Interviewer: The starting design is a 93-residue minibinder against a polyketide cyclase from Actinomycetes.

Target: MGHISGSLHIEAAPERVFDTVADTRNEPSFNPAMTQAELLTAPPIGLGTRFKARMGRAGTEMIVELTDFERPARLGSRTTSVTMETTGGLTFSPEGDGTRMRWDWEVHPKGWFRLTGPLVGPVGRRMERRIWTGLKRRLEADANGRTTG

Starting binder: SKVEKAKAKSGELVGEILAAVKELNAALIPLKDKDAKKEFQGILKAIKDVTEYIDSLVKNNLLNEAELEEVIVLQNFWLDILEFVRIEIKEMN

The predicted pose of the binder on its target:
């Protein structure tokens, strides 16, 4: 039903951006709505990897499955909960000394959540930009604090 | 009964949702960004309207147990959205 897309520049190498995002266990550190994330499948992280995440005050369970995995350029996923299914992914292109990260999601509300369809765009765009701005901040702060001797 | 327990839970969540909507509408009063203010007001109104519509169905016994359980999931999702809106408003002020 809803489509959410955008991009931003991150001053970190594509491999670092990709590796951080591909492991959903990192997401609670830059997405305050995600309270827990757990790896369900055996390492290493790759195509078919699944995570269980918990969102919000009620700890709503979401299952994240990696459906496309081409390090460091492309990462796809399907995220499923009782309220919605979201499919799509991220691309990571070199841009200067850093990365242009793009997101593109299709959101398919389920059951009663379909009544909120008109809100998916406005809320979703704000949520996605906040999440990925948090990632940018974390990775750029880490890069600034690290120097190779 | 399971139906009566689910109706009670739904009623509790409606109270939480409407209280949060009222709180956040008040928090929007001093917001200087007029475009953001109007967008958040629209979001809050939509949540309130859907919540009251569904609550009327619950109170008139128009939903079975399975439908009530789905409503409860939606109501918790609304509370998550309201918390996100609270954070957005706080950071704009």
């Amino acid at each position: 039903m809803g489509h959410i897309s955008g991009s931003l520049h991150i001053e970190a190498a594509p491999e670092r951006v990709f590796d951080t995002v591909a492991d959903t266990r990192n997401e609670p550190s830059f997405n305050p709505a995600m309270t827990q994330a757990e790896l369900l499948t055996a390492p290493p992280i790759g195509l078919g990897t699944r995570f269980k995440a918990r969102m919000g005050r009620a700890g709503t369970e979401m299952i994240v499955e990696l459906t496309d995995f081409e390090r460091p350029a492309r990462l796809g996923s399907r995220t499923t909960s009782v309220t919605m299914e979201t499919t799509g992914g991220l691309t990571f292109s070199p841009e200067g000394d850093g990365t242009r990260m793009r997101w593109d999601w299709e959101v398919h509300p389920k059951g009663w959540f379909r009544l909120t369809g008109p809100l998916v765009g406005p809320v979703g765009r704000r949520m996605e930009r906040r999440i990925w701005t948090g990632l940018k901040r974390r990775l750029e702060a880490d890069a600034n604090g690290r120097t190779t001797g | 009964s399971k139906v009566e327990k689910a109706k009670a839970k739904s009623g509790e969540l409606v109270g939480e949702i409407l209280a949060a909507v009222k709180e956040l509408n008040a928090a929007l009063i001093p917001l200087k960004d007029k475009d953001a203010k109007k967008e958040f007001q629209g979001i809050l109104k939509a949540i309130k309207d859907v919540t009251e519509y569904i609550d009327s169905l619950v109170k008139n016994n128009l939903l079975n147990e399975a439908e009530l359980e789905e409503v409860i999931v939606l109501q918790n999702f609304w509370l998550d959205i309201l918390e996100f809106v609270r954070i957005e408003i706080k950071e704009m002020n």

How does it sit?

Designer: Its second and third helices cover a hydrophobic stretch of the target, including W112, F113, L119 and V123, while acidic side chains meet target R57, R126 and R130. All structures and binding changes here are computed predictions, not measurements. Each variant is compared with the reference, the best design so far.

Interviewer: The first round is E16M/E70L. Binder E16 forms a salt bridge with target R57, and E70 hydrogen-bonds to target W112. Tell me if this compromises binding.

Designer: No, predicted binding is intact, and a tie leaves the reference in place. M16 has no stable contact and L70 only grazes target F113, so neither polar interaction seems essential.

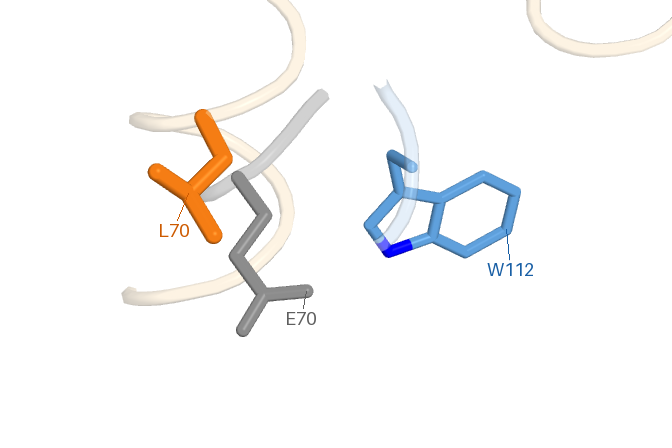
E70L beside target W112, with the old side chain gray, the new one orange and the target blue. Only one of the repeated predictions is pictured each time, with dashes for its possible hydrogen bonds; the text counts only contacts that most of the models share.

Interviewer: Binder I81 rests on target V123, and E91 pairs with target R130. Does I81V/E91Q leave binding unchanged?

Designer: Yes, essentially unchanged in the model. The shorter V81 still reaches V123. Q91 gives up the salt bridge, perhaps cheaply because binder E88 also pairs with R130.

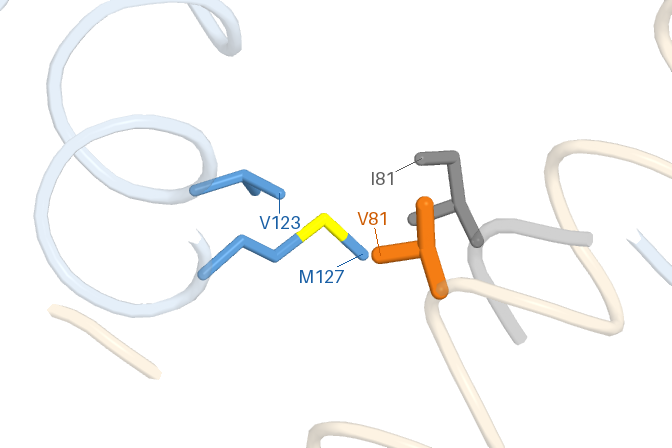
I81V with target V123 and M127.

Interviewer: Binder F40 lies against target R126, and L74 against target W112 and F113. Is F40D/L74W an improvement over the reference?

Designer: No, it's predicted to be on par. D40 forms a salt bridge with R126, W74 additionally reaches target T83 and G111, and binder V50 meets target T116. A wider footprint need not be a better one.

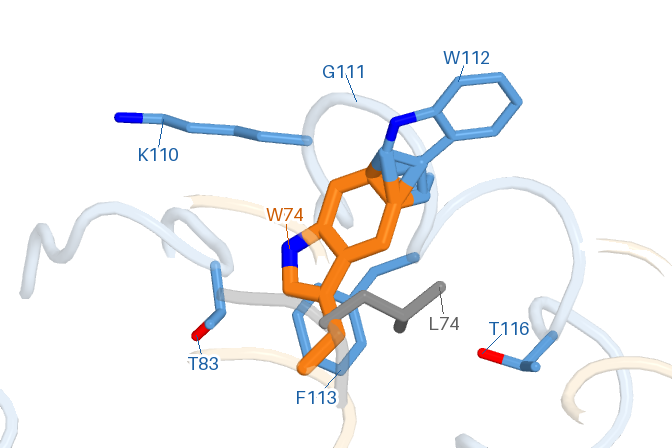
L74W among target T83, G111, W112 and F113.

Interviewer: Binder I54 touches target W112 and L115, while W78 touches target T116 and L119. Explain whether I54V/W78Y gains or loses affinity.

Designer: It gains predicted affinity and becomes the reference. V54 keeps only W112, while Y78 retains both neighbours and adds a hydrogen bond to T116. An aromatic ring with a hydroxyl may suit this partly polar spot, but either replacement could be responsible.

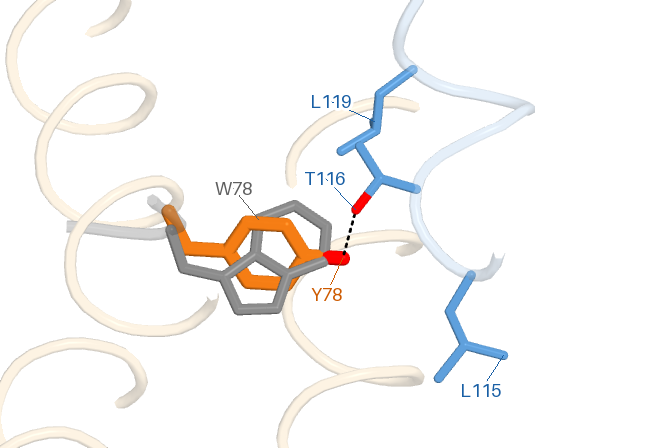
W78Y with target L115, T116 and L119.

Interviewer: Binder F40 leans on target R126, and I87 skims target R130. In the model, does F40I/I87E tighten or loosen the complex?

Designer: Neither; the modelled complex holds about as well. I40 still meets R126, and E87 remains marginal. Binder E88 settles against R130 while E91 loses its salt bridge there, possibly an even trade.

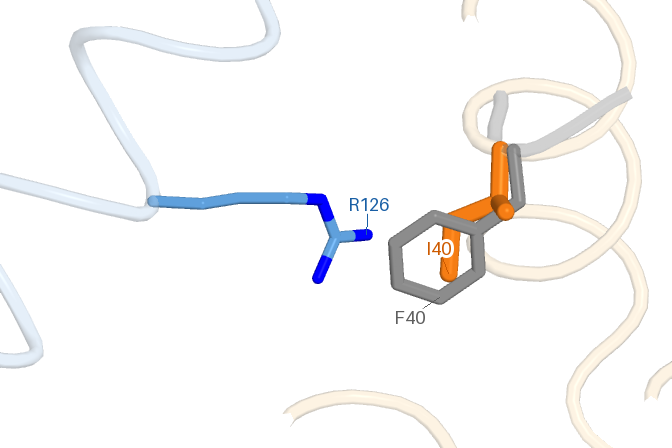
F40I beside target R126.

Interviewer: In the reference, binder I43 contacts target L119, P122 and V123, and L74 contacts target F113. Tell me if I43L/L74V compromises binding.

Designer: No, binding is expected to hold. L43 shifts to target V120 and V123, and V74 touches target W112 and F113, with some rearrangement nearby. Both side chains stay hydrophobic, which probably suffices on this greasy surface.

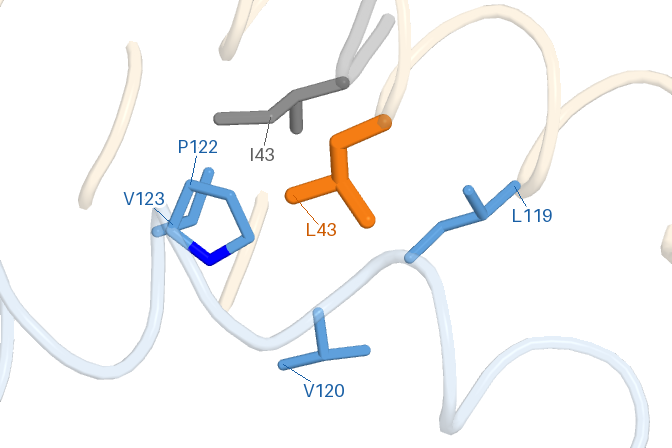
I43L among target L119, V120, P122 and V123.

Interviewer: Binder F77 sits against target M84 and F113, and E88 bridges target R126 and R130. Does F77Y/E88N leave binding unchanged?

Designer: No, predicted binding goes down. Y77 keeps F113 but loses M84, N88 forms neither salt bridge, and binder Y78 loses its hydrogen bond. The missing charge or a hydroxyl in a nonpolar spot could explain it; this round cannot separate them.

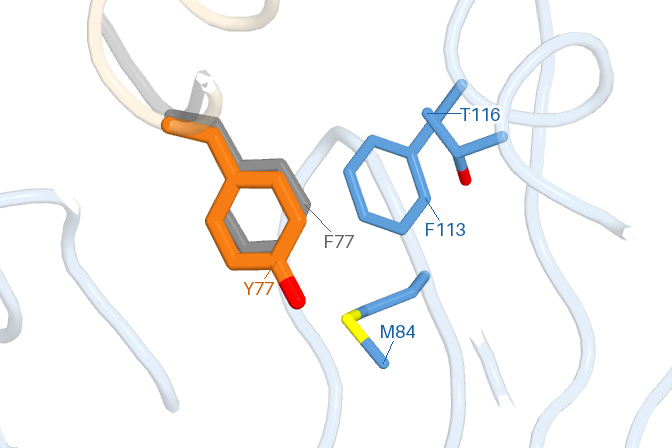
F77Y with target M84, F113 and T116.

Interviewer: On the second helix, binder A46 touches target L119, and V50 touches target L115. Does A46V/V50D gain or lose affinity against the reference?

Designer: It gains affinity in the prediction, so both replacements carry forward. V46 spans target P118 and L119, while D50 only brushes target L115 and T116. Binder L74 picks up target W112 and F77 picks up T116, although binder E70 and Y78 lose their hydrogen bonds. Better packing may outweigh those losses, but neither replacement can take sole credit.

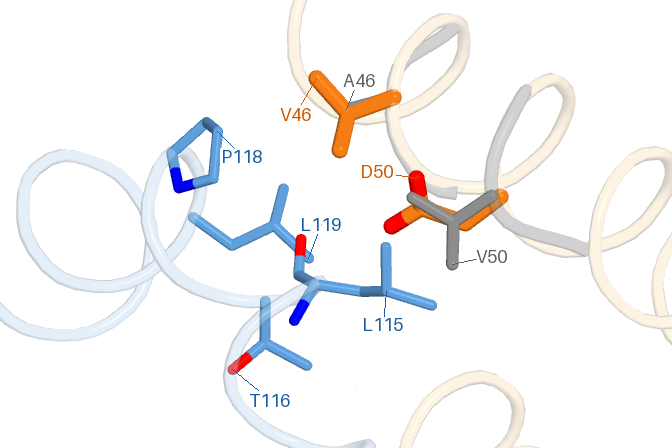
A46V/V50D with target L115, T116, P118 and L119.

Interviewer: Binder V46 now covers target P118 and L119, and V73 meets target F113. Does V46T/V73A tighten or loosen the complex?

Designer: Neither; computed binding is about the same. T46 keeps only L119, and A73 still reaches F113. Threonine's valine-like shape may be enough, and the P118 contact looks dispensable.

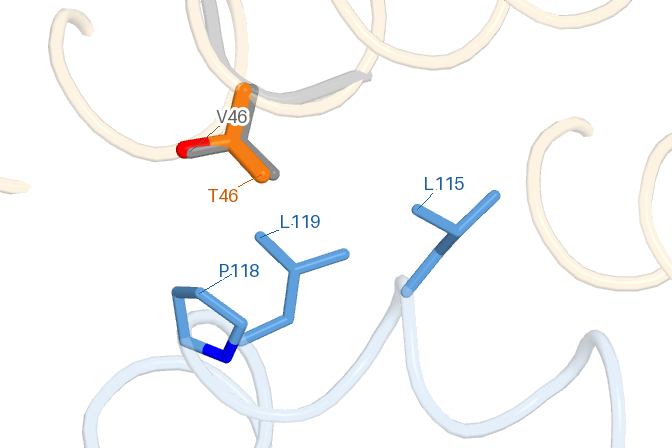
V46T beside target L115, P118 and L119.

Interviewer: Binder E39 rests on target P122 and pairs with target R125 and R126, while V46 sits on target P118 and L119. Tell me if E39I/V46R compromises binding.

Designer: Yes, predicted binding is compromised. I39 loses the salt bridges and hardly reaches P122 or R126. R46 keeps its neighbours and hydrogen-bonds to the backbone of target L115. Removing the acid is a plausible cause, though a bulky cation at 46 may also cost something.

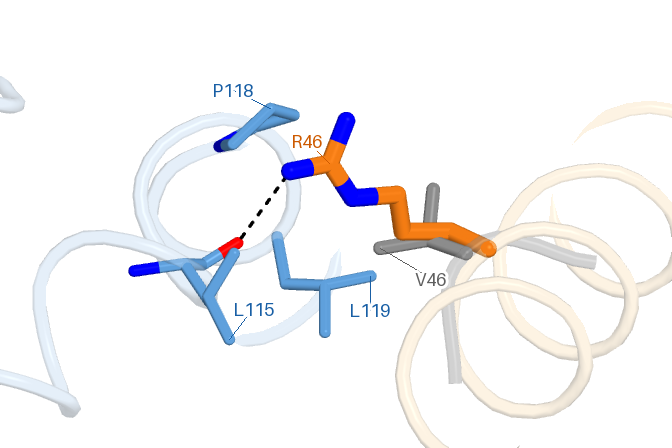
V46R with target L115, P118 and L119.

Interviewer: Binder E16 pairs with target R57, and I47 just grazes target L119. Does E16K/I47T leave binding unchanged?

Designer: Yes, the prediction is level. K16 makes no lasting contact, and T47 stays peripheral. R57 loses a hydrogen bond from binder N76 but gains a salt bridge with binder D80, which may compensate.

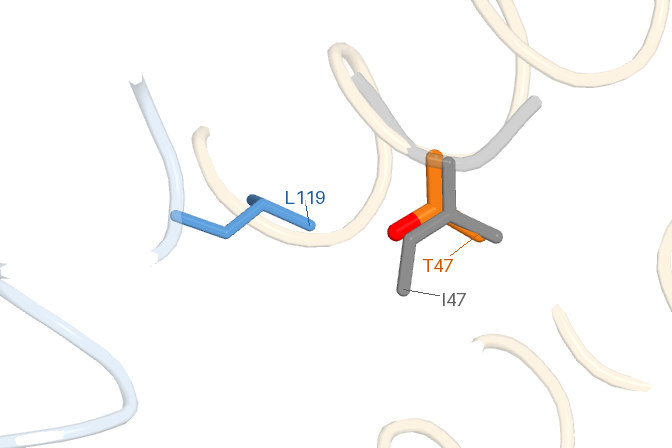
I47T near target L119.

Interviewer: Binder V71 touches target W112. Binder D80 nestles against target G56 and R57, hydrogen-bonding to the latter's backbone. Is V71A/D80A an improvement?

Designer: No, it's a predicted step backward. Neither alanine holds a contact, and binder N76 and L79 also let go of R57. That suggests D80 anchors this target loop, although trimming V71 may contribute.

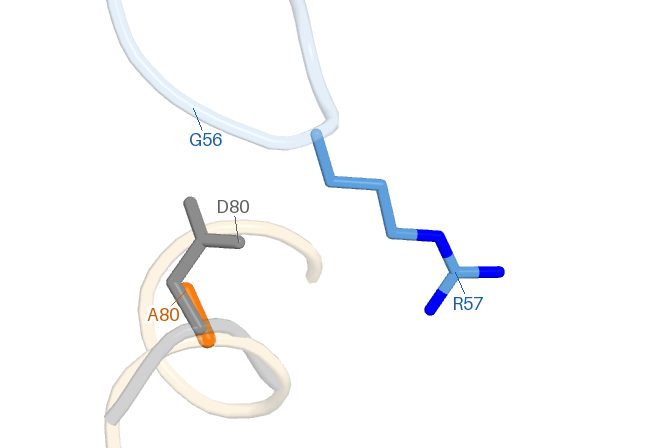
D80A beside target G56 and R57.

Interviewer: Binder N25 and L68 have no consistent contact with the target. Explain whether N25K/L68K gains or loses affinity.

Designer: Neither; modelled affinity is conserved. The lysines also stay clear of the target, presumably why their charge is tolerated.

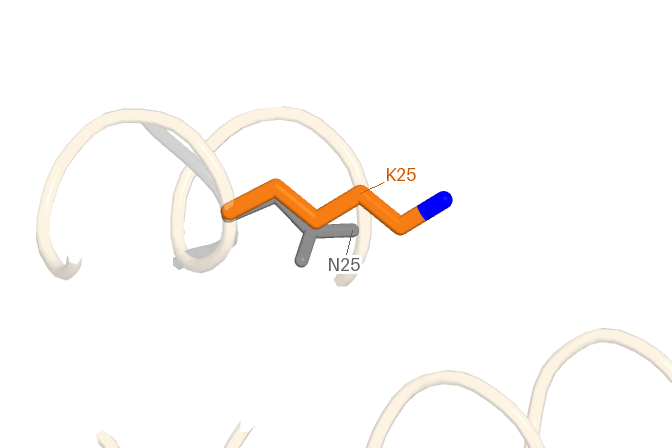
N25K, with no target residue close enough to draw.

Interviewer: Binder E39 engages target P122, R125 and R126, and E70 lies against target W112. Does E39N/E70L tighten or loosen the complex?

Designer: It loosens the modelled complex. N39 merely skims R126. L70 stays on W112, but binder L74 loses that contact. Since E70L is tolerated in the first round, albeit in another background, the lost charge at 39 is the likelier cause.

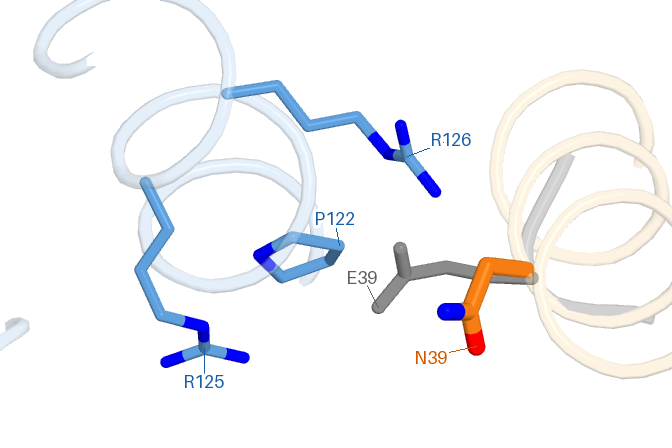
E39N with target P122, R125 and R126.

Interviewer: Binder F40 contacts target R126, and L63, in a loop, contacts target W112. Tell me if F40W/L63I compromises binding.

Designer: No, computed binding is intact. Both replacements keep those partners, although binder E88 loses its salt bridge to R126. Position 40 seems permissive, accepting aromatic, aliphatic and acidic side chains.

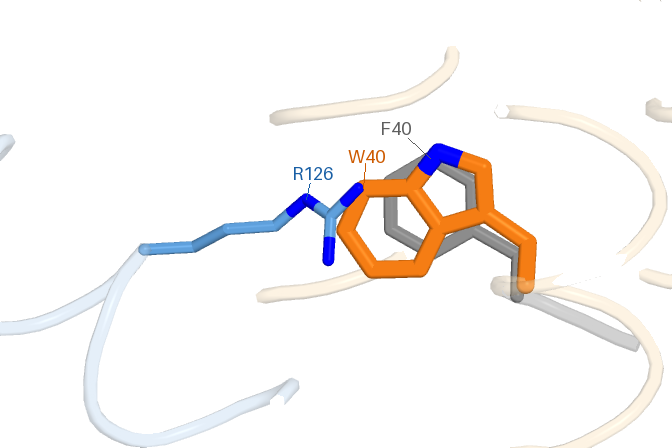
F40W beside target R126.

Interviewer: Binder A19 has no stable target contact, while V46 lies on target P118 and L119. Does A19K/V46T leave binding unchanged?

Designer: Yes, as far as the model can tell. K19 stays off the target and T46 again keeps only L119, supporting the idea that a small branched residue is sufficient there.

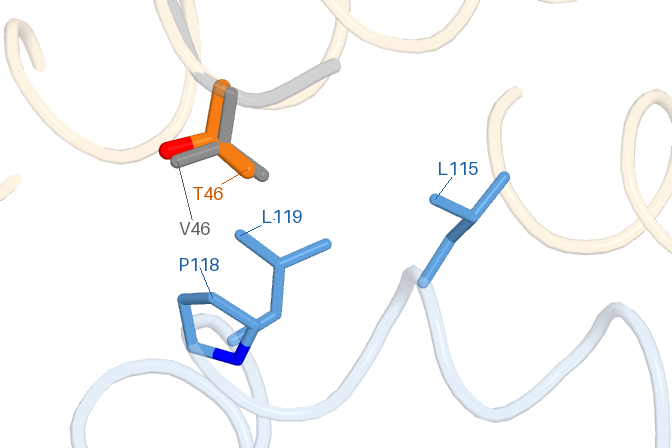
V46T with target L115, P118 and L119.

Interviewer: Binder D50 brushes target L115 and T116, and L74 sits against target W112 and F113. Is D50E/L74K an improvement over the reference?

Designer: No, it's a large step backward in predicted binding. E50 rests on L115 and K74 still lies against both rings, but binder V46 loses target P118 and binder F77 loses T116. Burying lysine's charge where leucine, valine and tryptophan all fit is the likely penalty, though D50E isn't tested alone.

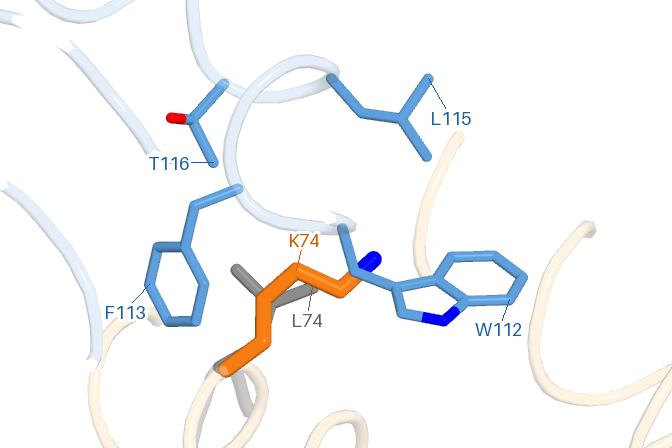
L74K among target W112, F113, L115 and T116.

Interviewer: Binder D80 holds target G56 and R57, and E88 pairs with target R126 and R130. Does D80E/E88Y gain or lose affinity?

Designer: It loses predicted affinity. E80 preserves the loop contacts, including the backbone hydrogen bond, whereas Y88 leans on R126 without either salt bridge. Together with the E88N round, this points to a need for negative charge at 88.

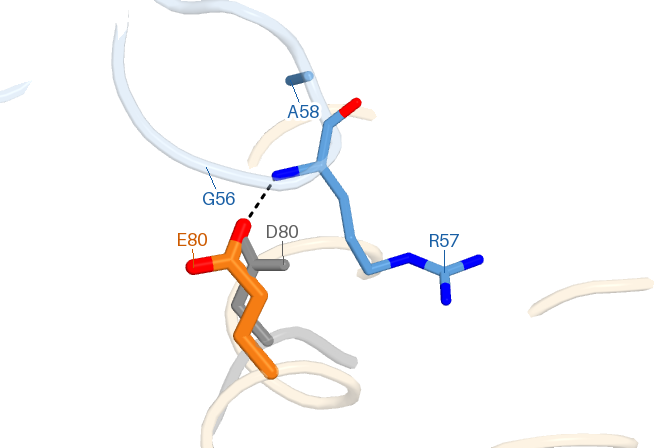
D80E with target G56, R57 and A58.

Interviewer: Which design comes out best overall?

Designer: The one carrying A46V/V50D/I54V/W78Y. It is predicted to bind far better than the start, and its interface is modelled with confidence.

Its sequence is: SKVEKAKAKSGELVGEILAAVKELNAALIPLKDKDAKKEFQGILKVIKDDTEYVDSLVKNNLLNEAELEEVIVLQNFYLDILEFVRIEIKEMN

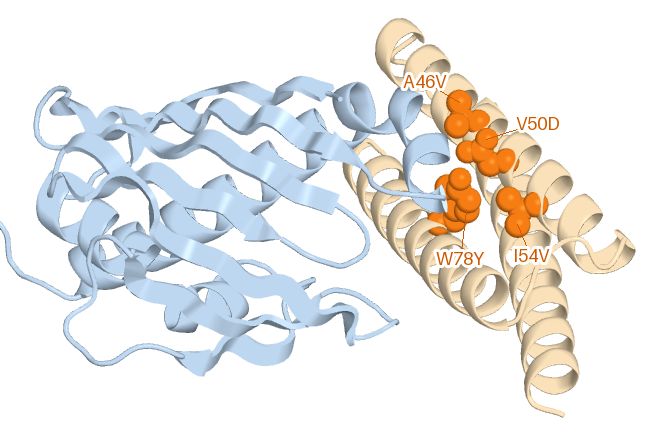
The final complex, with the target pale blue, the binder pale orange and side chains that differ from the start as orange spheres.

Interviewer: What does this target want from a binder?

Designer: The predictions favor a hydrophobic centre flanked by acids. Binder I43, L74, F77, I81 and F84 cover the target from W112 to M127, with L57, L63 and V71 also gathered around W112. They favor a small branched residue at 46 alongside D50, and Y78 alongside V54, though those gains come only as pairs.

At the edges, they favor binder E39 and E88 facing the target's arginine cluster of R125, R126 and R130, and binder D80 against the backbone of target R57. Binder positions 16, 40, 70 and 91 are more forgiving. As far as paired replacements can show, the things to avoid are removing the acids at 39, 80 or 88 and, above all, putting a positive charge at 74 against the target's aromatic rings.